# Nanobody variants against a Bacteroides DUF1573 domain-containing protein

Target sequence: MRYFITLMFIIILCGCDNSQMASSSSTPLKSNMNEEEPVFSFSNEVIDLGTIDKKKNEFVTTSFQFANMGTKPLVIKKVDVSCGCVKVDYAKSPIVKGQKSEIKVTLDVRKLNGYFHKKIYIISNVEDDTEELLIKGTIIENL

Starting nanobody, numbered sequentially like the target: EVQLVESGGGLVQAGGSLRLSCVASGINSNLDLVAWYRQPPGNERDWVATIVGDFPKYADSVKGRFTVSRDNAKNTLYLQMNSLEPEDTATYYCWDFDRDIWGQGTLVTVSS

Computed backbone of the complex, before any changes:
């Protein structure tokens, strides 16, 4: 949390307070999104790919959908993966307030067998946390 | 309180180069989270390049021709534009997206 005063200053609550929440005149509040920071809001942080037959699929693609529910633009700096079998694609431009975007993931299953569990770490201009995503599933080889 | 002023635009022949500057002034005017956008005539603003800390990013249309950089001592963001093409004609804006402050723009015209 860097600061909030620029985005929090629009609503006056009842009374003589200097609080930005004191309003009897029904000014629309935009403060519901007004943490003065970018915020990831993912639909799902875990995707289970189920059972994958690697004789039929050498690559599997999925995506993690999100929106920036913060009040400042969000920029993804890089994405770290622990396996060269995982490739990611993501928006390089700033993601503005309320804008939807995705982390597109391609998994190379050719050298995987059995159960897998791969973590994806997103480094961004969101302070405090690195976002963690997970893909999992089971690779089979049917002949 | 923080102001951004772009400069360095002008008329240039295709194949030429320009260097744009965006100077920040005011109290606590550090340029940490900044981008270049451009607005071609009759079109919307398009993203050109971003620099966040040490991480530059570029639109595909300018990659390899444009370089974004920052001089923290001068509170200045630069855009070096090489191999200019007529489709690079636009008003170029810098944006401090931490403070949500835009400059007033500098016009670049690339003639064939």
């Amino acid at each position: 949390m860097r600061y909030f005063i620029t985005l929090m200053f629009i609503i006056i609550l009842c009374g003589c307070d200097n609080s930005q929440m004191a309003s009897s005149s029904s000014t629309p509040l935009k403060s519901n999104m007004n943490e003065e920071e970018p915020v990831f809001s993912f639909s799902n942080e875990v995707i289970d790919l189920g059972t994958i037959d690697k004789k039929k699929n050498e690559f599997v693609t999925t995506s993690f959908q999100f929106a920036n529910m913060g009040t400042k633009p969000l920029v993804i700096k890089k994405v770290d993966v622990s396996c060269g079998c995982v490739k990611v694609d993501y928006a390089k431009s700033p993601i503005v307030k309320g804008q939807k975007s995705e982390i597109k993931v391609t998994l190379d299953v050719r050298k995987l067998n059995g159960y897998f569990h791969k973590k994806i770490y997103i480094i961004s201009n969101v302070e405090d946390d690195t976002e963690e995503l997970l893909i999992k599933g089971t690779i089979i080889e049917n002949l | 309180e923080v102001q951004l002023v772009e400069s360095g635009g002008g008329l240039v022949q295709a194949g030429g180069s320009l260097r744009l500057s965006c100077v920040a002034s005011g109290i606590n005017s550090n340029l940490d989270l900044v981008a270049w956008y451009r607005q071609p005539p009759g079109n919307e603003r398009d993203w050109v390049a971003t620099i966040v800390g040490d991480f530059p990013k570029y639109a595909d249309s300018v990659k390899g021709r444009f370089t974004v950089s920052r001089d923290n001592a001068k509170n200045t963001l630069y855009l070096q534009m090489n191999s200019l093409e007529p489709e690079d004609t636009a008003t170029y804006y810098c944006w401090d997206f931490d403070r949500d402050i835009w400059g007033q723009g500098t016009l670049v015209t690339v003639s064939s």

All structures and effects of sequence changes described here are computed, not measured.

## F97P/R99I

In the binder's CDR3, F97 rests against target P73, V75 and P94, while R99 has no steady contact. The predicted verdict on F97P/R99I is an impaired binder. The variant cannot be placed reliably on the target. Proline may cover too little surface or distort the loop, though R99I could also contribute.

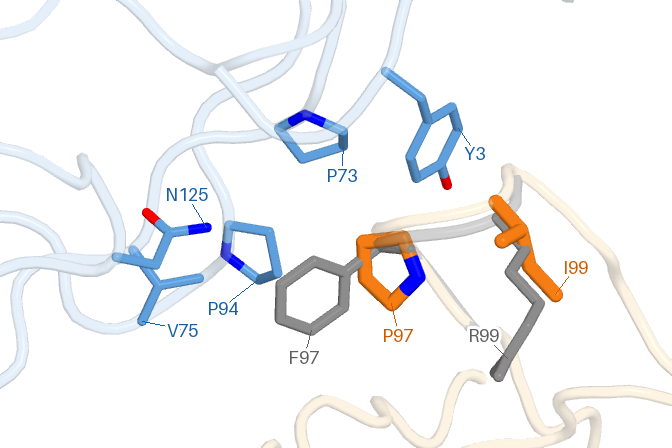
F97P/R99I laid onto the earlier pose near target P73, V75 and P94, with old side chains gray, new ones orange and target residues blue. These views use one predicted model apiece and draw its polar contacts as dashes; the discussion ignores those that don't recur across predictions.

## T50I/F97W

Binder T50, in CDR2, only grazes target P94, and F97 covers target P73, V75 and P94. Computed for T50I/F97W: much weaker binding. Again the pose is uncertain. Both swaps add bulk near target P94, so crowding is plausible.

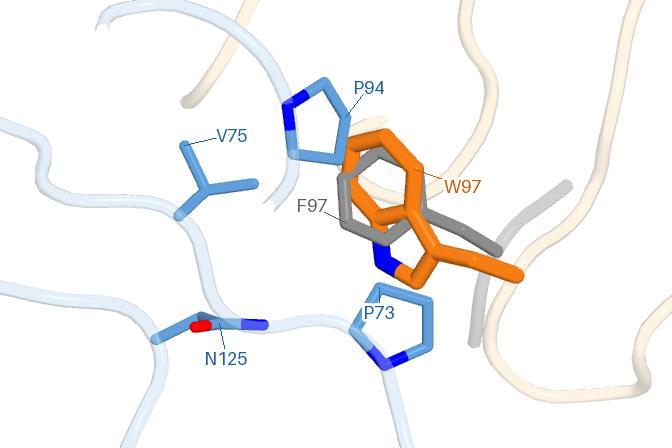
F97W laid onto the earlier pose near target P73, V75 and P94.

## K57N

Binder K57, in CDR2, hydrogen-bonds to the backbone of target K77 and lies against target K92. The K57N swap enhances predicted affinity, giving the best design so far. N57 keeps the contact with target K92 but loses the hydrogen bond. Removing a positive charge from between target lysines probably outweighs that loss.

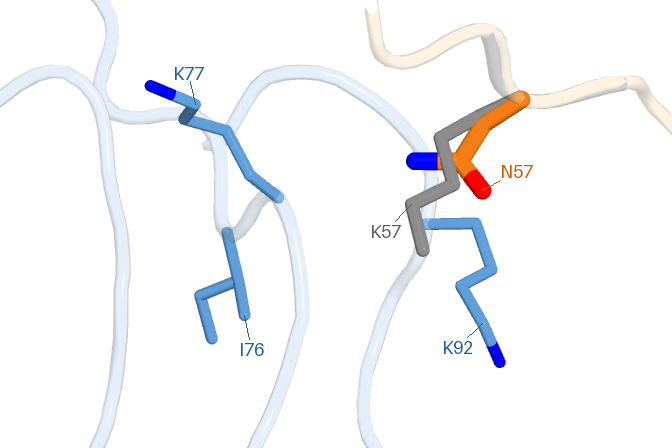
K57N near target I76, K77 and K92, with the old binder laid onto the new pose.

## F97L/D100L

In the K57N design, binder F97 touches target P73 and V75, and its CDR3 neighbor D100 has no steady partner. When introduced together, F97L/D100L improve modelled binding, and both are carried forward.

Both leucines meet target P73, L97 also reaches target P94, and binder L33 gains target N125. Binder W95 loses target P94, and binder D98 loses its salt bridge to target K72. Nonpolar cover for the proline rings is a likely benefit, though neither swap can be credited alone.

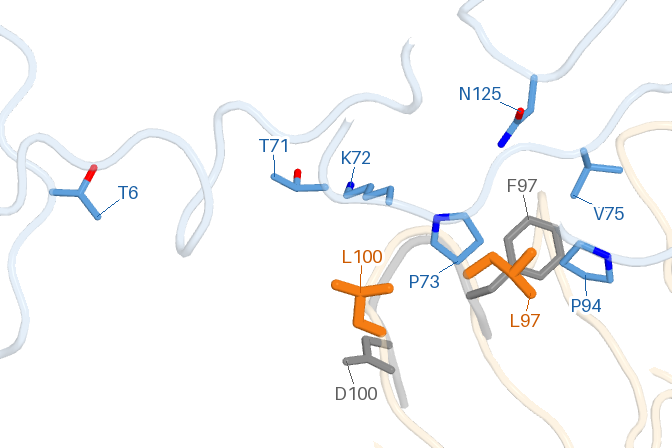
F97L/D100L near target K72, P73, V75 and P94.

## T50V/L100T

Binder T50 now contacts target V75, and L100 contacts target P73. This variant is predicted to be an impaired binder. V50 touches target V75 and P94, and binder N57 gains hydrogen bonds to the backbone of target I76 and K92, but T100 makes no steady contact. Losing leucine's cover of target P73 may cost more than these additions return.

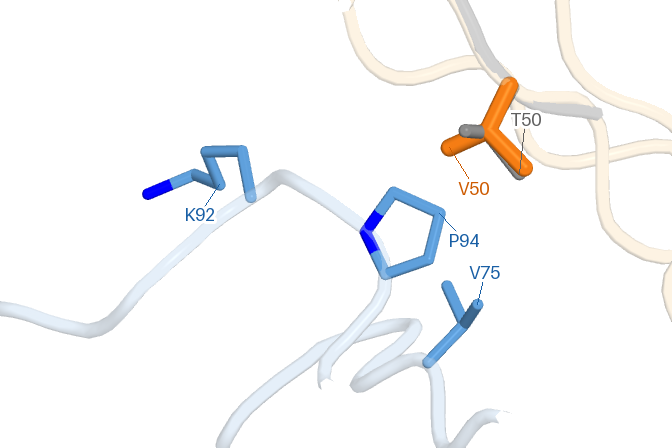
T50V near target V75, K92 and P94.

## F55K/N57V

In CDR2, binder F55 leans on target K77 and N57 on target K92. Computed for F55K/N57V: weaker binding. V57 keeps its contact, but K55 finds no steady partner and binder V52 loses target V75. A new positive charge beside target K77 and K78 may be repelled.

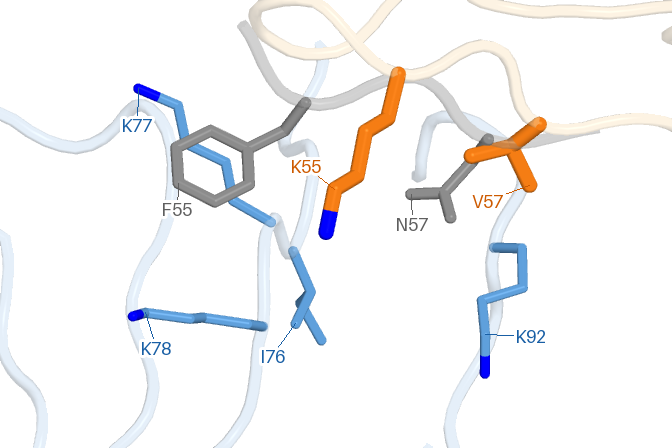
F55K/N57V near target K77, K78 and K92.

## L33M/F55L

Binder L33, in CDR1, touches target V75 and N125, and F55 touches target K77. The L33M/F55L pair is about neutral for predicted affinity and is not kept. M33 retains only target N125, while L55 still meets target K77. An aromatic ring seems unnecessary for lying along that lysine's hydrocarbon stem.

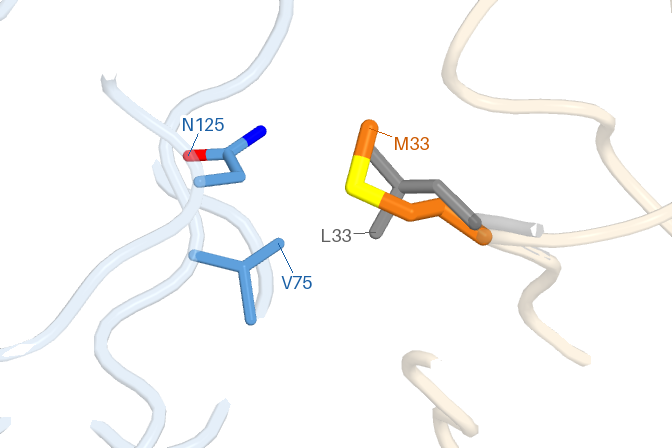
L33M near target V75 and N125.

## W95K/D98A

In CDR3, binder W95 sits against target P73 and V96, and the backbone of D98 hydrogen-bonds to target K72. Introducing W95K/D98A impairs modelled binding.

A98 preserves the backbone bond, but K95 has no steady contact. Binder L33 loses target N125, while N57 gains a hydrogen bond to the backbone of target I76. Lysine is probably a poor substitute for a broad ring on this nonpolar patch, and removing the acid near target K72 may also hurt.

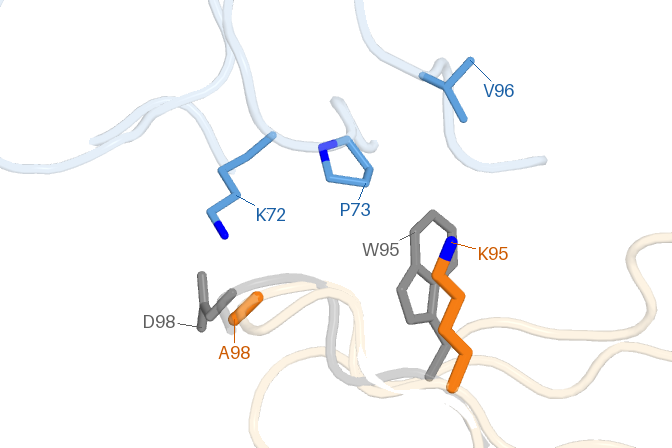
W95K/D98A near target K72, P73 and V96.

## L97R

Binder L97 lies against target P73 and P94. The computed verdict on L97R is a severely impaired binder. No dependable pose emerges. This lone swap shows how sensitive position 97 is, probably because a long, charged side chain is badly accommodated against proline rings.

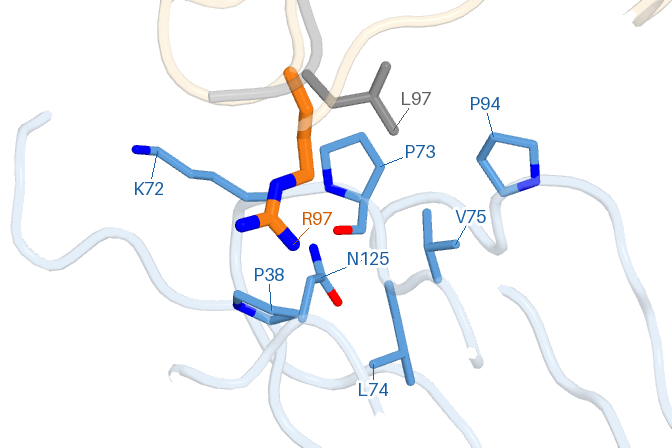
L97R laid onto the earlier pose near target P73, V75 and P94.

## L33Y/N57K

Binder L33 contacts target V75 and N125, and N57 contacts target K92. Computed for L33Y/N57K: weaker binding. Y33 keeps only target N125. K57 touches target K77 and K92 and hydrogen-bonds to target Y90 and the K77 backbone. Despite these contacts, the restored positive charge is a likely liability, and the tyrosine may add to the cost.

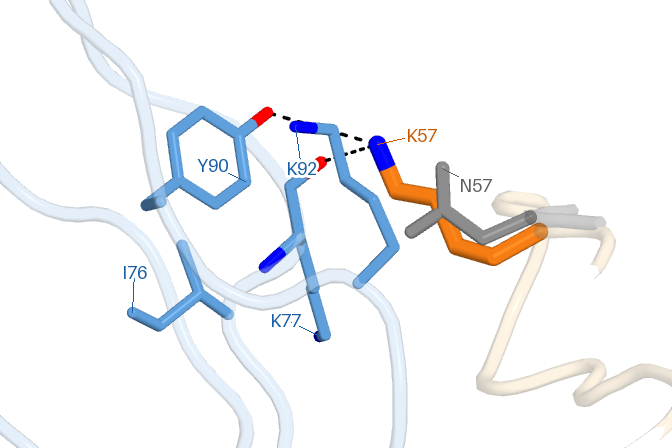
N57K near target K77, Y90 and K92.

## F55Y/L100Y

Binder F55 rests on target K77, and L100 on target P73. The F55Y/L100Y pair sharply reduces predicted affinity. Each tyrosine keeps its predecessor's partner, but the binder shifts on the target. The added bulk or hydroxyl groups may force that move, though the contacts alone do not explain the drop.

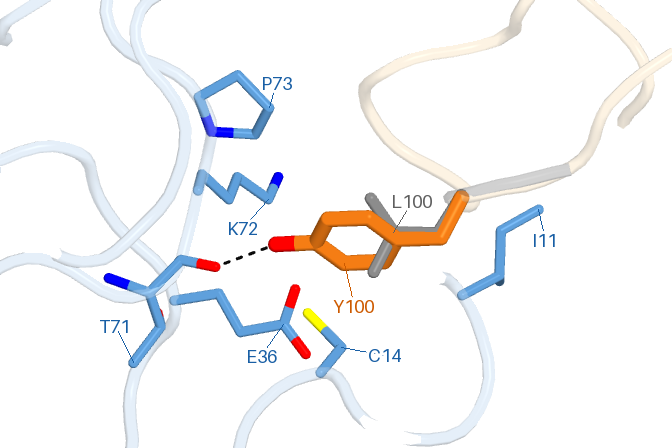
L100Y near target T71, K72 and P73, with the old binder laid onto the new pose.

## F55Q/N57E

The starting contacts are binder F55 with target K77 and binder N57 with target K92. When introduced, F55Q/N57E leave modelled binding about the same, and they are not retained. Q55 has no steady contact, binder V52 loses target V75, and E57 stays against target K92.

F55K/N57V loses the same contacts and is predicted to bind more weakly, which suggests that charge matters here. An acid among the target's lysines may offset the lost packing, although no salt bridge appears.

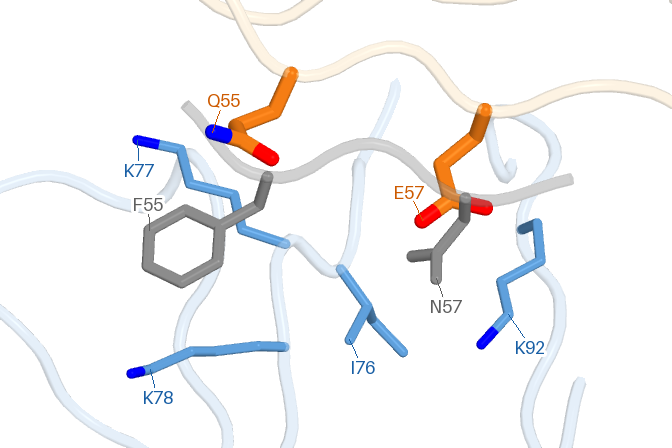
F55Q/N57E near target K77, K78 and K92.

## W95M/L97Y

Binder W95 covers target P73 and V96, and L97 covers target P73 and P94. This variant is predicted to be a greatly impaired binder. Y97 still meets both prolines, but M95 has no steady contact and the pose moves.

Binder L33, D98 and L100 lose their links to target N125, K72 and P73, respectively. Binder T50 gains target P94, and N57 hydrogen-bonds to the backbone of target I76 and K92. The changed shape of CDR3 seems to unseat the loop, and gains in CDR2 apparently cannot compensate.

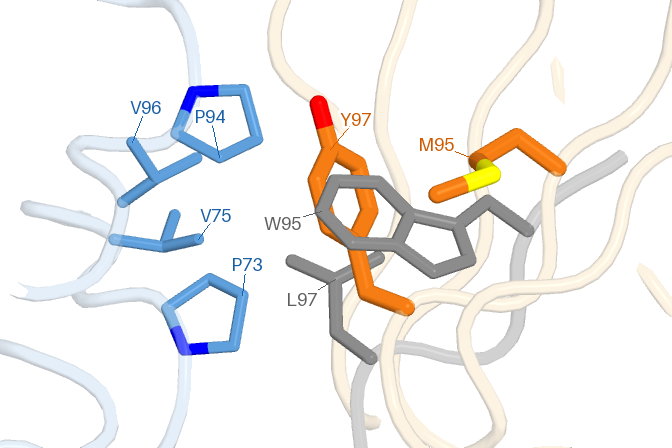
W95M/L97Y near target P73, V75, P94 and V96.

## N30S/V52L

Binder N30, in CDR1, has no steady contact, while V52, in CDR2, touches target V75 and K77. Computed for N30S/V52L: tighter binding, making this the best design so far. S30 also lacks a steady partner, and L52 keeps target K77 while trading V75 for N125. Leucine's longer reach may help, but an indirect effect of S30 cannot be excluded.

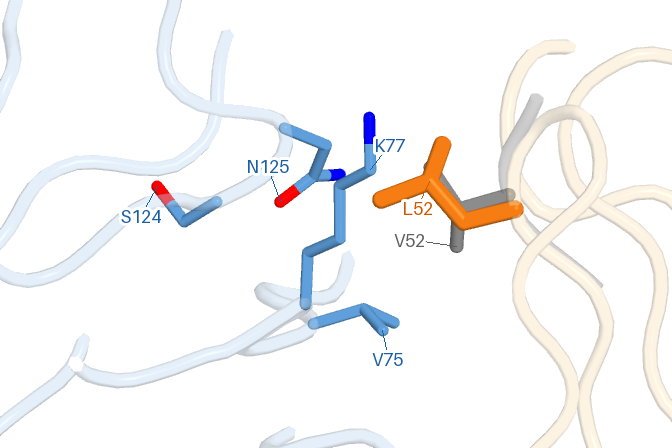
V52L near target V75, K77 and N125.

## N57K

In the design carrying S30 and L52, binder N57 still lies against target K92. The N57K swap reduces predicted affinity. K57 touches target K77 and K92 and regains the hydrogen bond to the K77 backbone. Changed alone in either direction, this position favors asparagine, consistent with repulsion between lysines outweighing the extra contact.

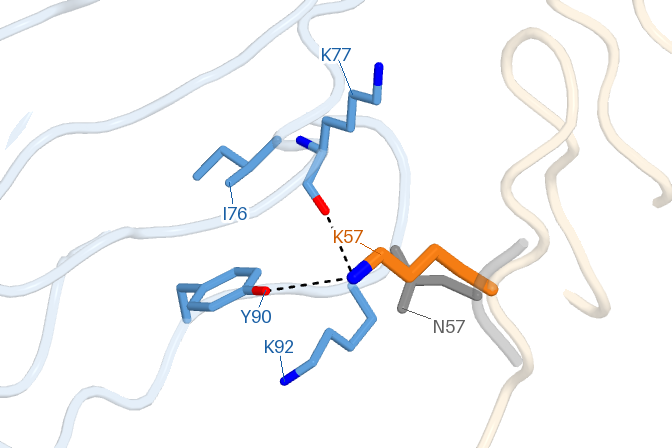
N57K near target I76, K77, Y90 and K92.

## L33Y/D98E

Binder L33 meets target V75 and N125, and the backbone of D98 bonds to target K72. Introducing L33Y/D98E impairs modelled binding. E98 keeps the backbone bond, Y33 retains only target N125, and binder L52 picks up target V75.

M33 also lost target V75 in a variant with little predicted change, so that loss is an incomplete explanation. Tyrosine may be too bulky here, but it never appears without a second swap.

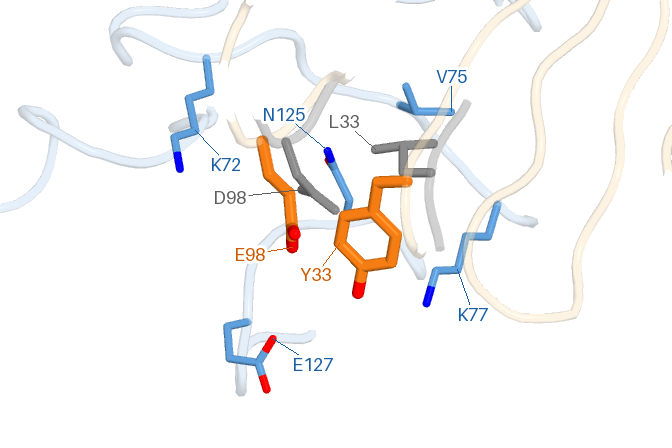
L33Y/D98E near target K72, V75 and N125.

## L52I/P56T

In CDR2, binder L52 contacts target K77 and N125, and P56 has no steady partner. The predicted verdict on L52I/P56T is an improved binder, and both swaps are carried forward. I52 lies against target V75 and K77, while T56 makes no steady contact.

The pose shifts, and binder D98 recovers its salt bridge to target K72. Binder L33 leaves target V75 and N125, and N57 leaves target K92. Isoleucine's branching may fit better, or replacing proline may let the loop settle differently.

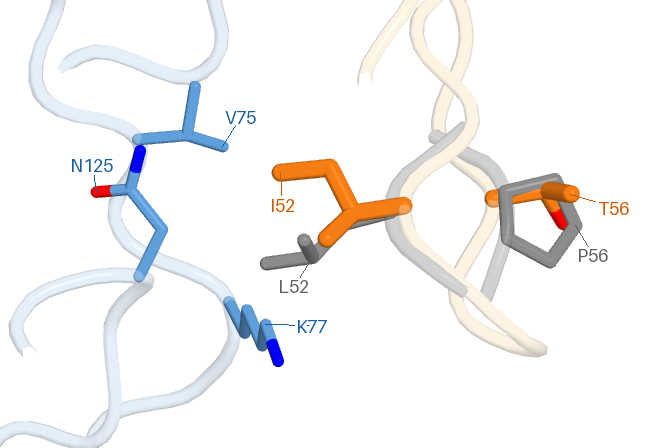
L52I/P56T near target V75, K77 and N125, with the old binder laid onto the new pose.

## S29A/T56I

Neither binder S29, in CDR1, nor T56, in CDR2, touches the target steadily. Computed for S29A/T56I: essentially unaltered binding, so the swaps are not kept. A29 and I56 are likewise without steady partners. Extra nonpolar character probably offers little where it meets no target surface.

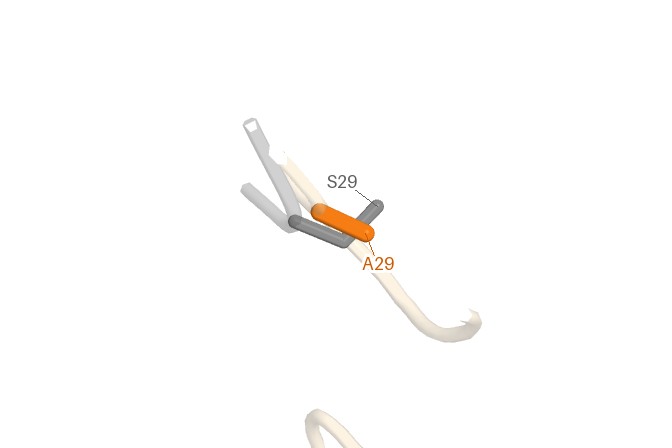
S29A, with no target residue close enough to be drawn.

## The resulting design

The best design overall carries N30S/V52I/P56T/K57N/F97L/D100L. It is predicted to bind far better than the starting nanobody, and its interface is modelled with confidence.

Final sequence: EVQLVESGGGLVQAGGSLRLSCVASGINSSLDLVAWYRQPPGNERDWVATIIGDFTNYADSVKGRFTVSRDNAKNTLYLQMNSLEPEDTATYYCWDLDRLIWGQGTLVTVSS

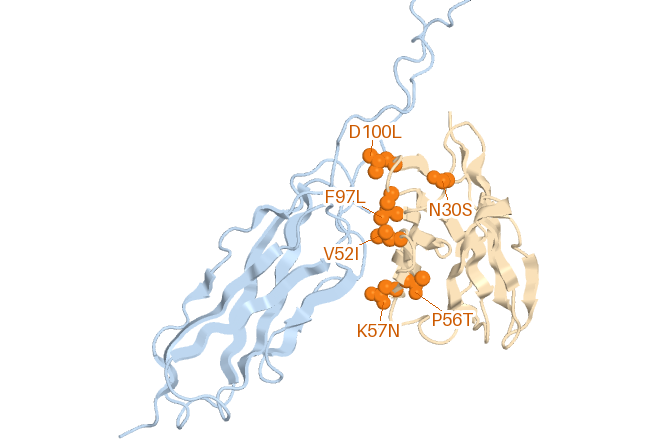
The whole final complex, with the target pale blue, the binder pale orange and side chains that differ from the start as orange spheres.

## What this target wants

The predictions favor nonpolar cover for the target's loop residues P73, V75, P94 and V96. In the binder's CDR3, W95 meets target P73 and V96, L97 meets both prolines, and L100 adds to the cover of P73. Beside them, binder D98 holds target K72 through a backbone hydrogen bond and a salt bridge. Framework W47, never varied, lies against target K92, S93 and P94.

In CDR2, the predictions favor a branched aliphatic residue at binder position 52, with isoleucine spanning target V75 and the strand residue K77. Binder T50 also touches target V75. F55 lies along target K77, though leucine or glutamine is tolerated there in paired swaps. Position 57 does well with neutral asparagine, and glutamate is tolerated alongside Q55.

The clearest things to avoid are arginine at binder position 97 and lysine at 57, each unfavorable alone in the predictions. Paired swaps also argue against proline, tryptophan or tyrosine at 97, replacing W95, threonine or tyrosine at 100, tyrosine at 33, and lysine or tyrosine at 55. Throughout, well-fitted nonpolar side chains and little positive charge near the target's lysines appear to matter more than added hydrogen bonds.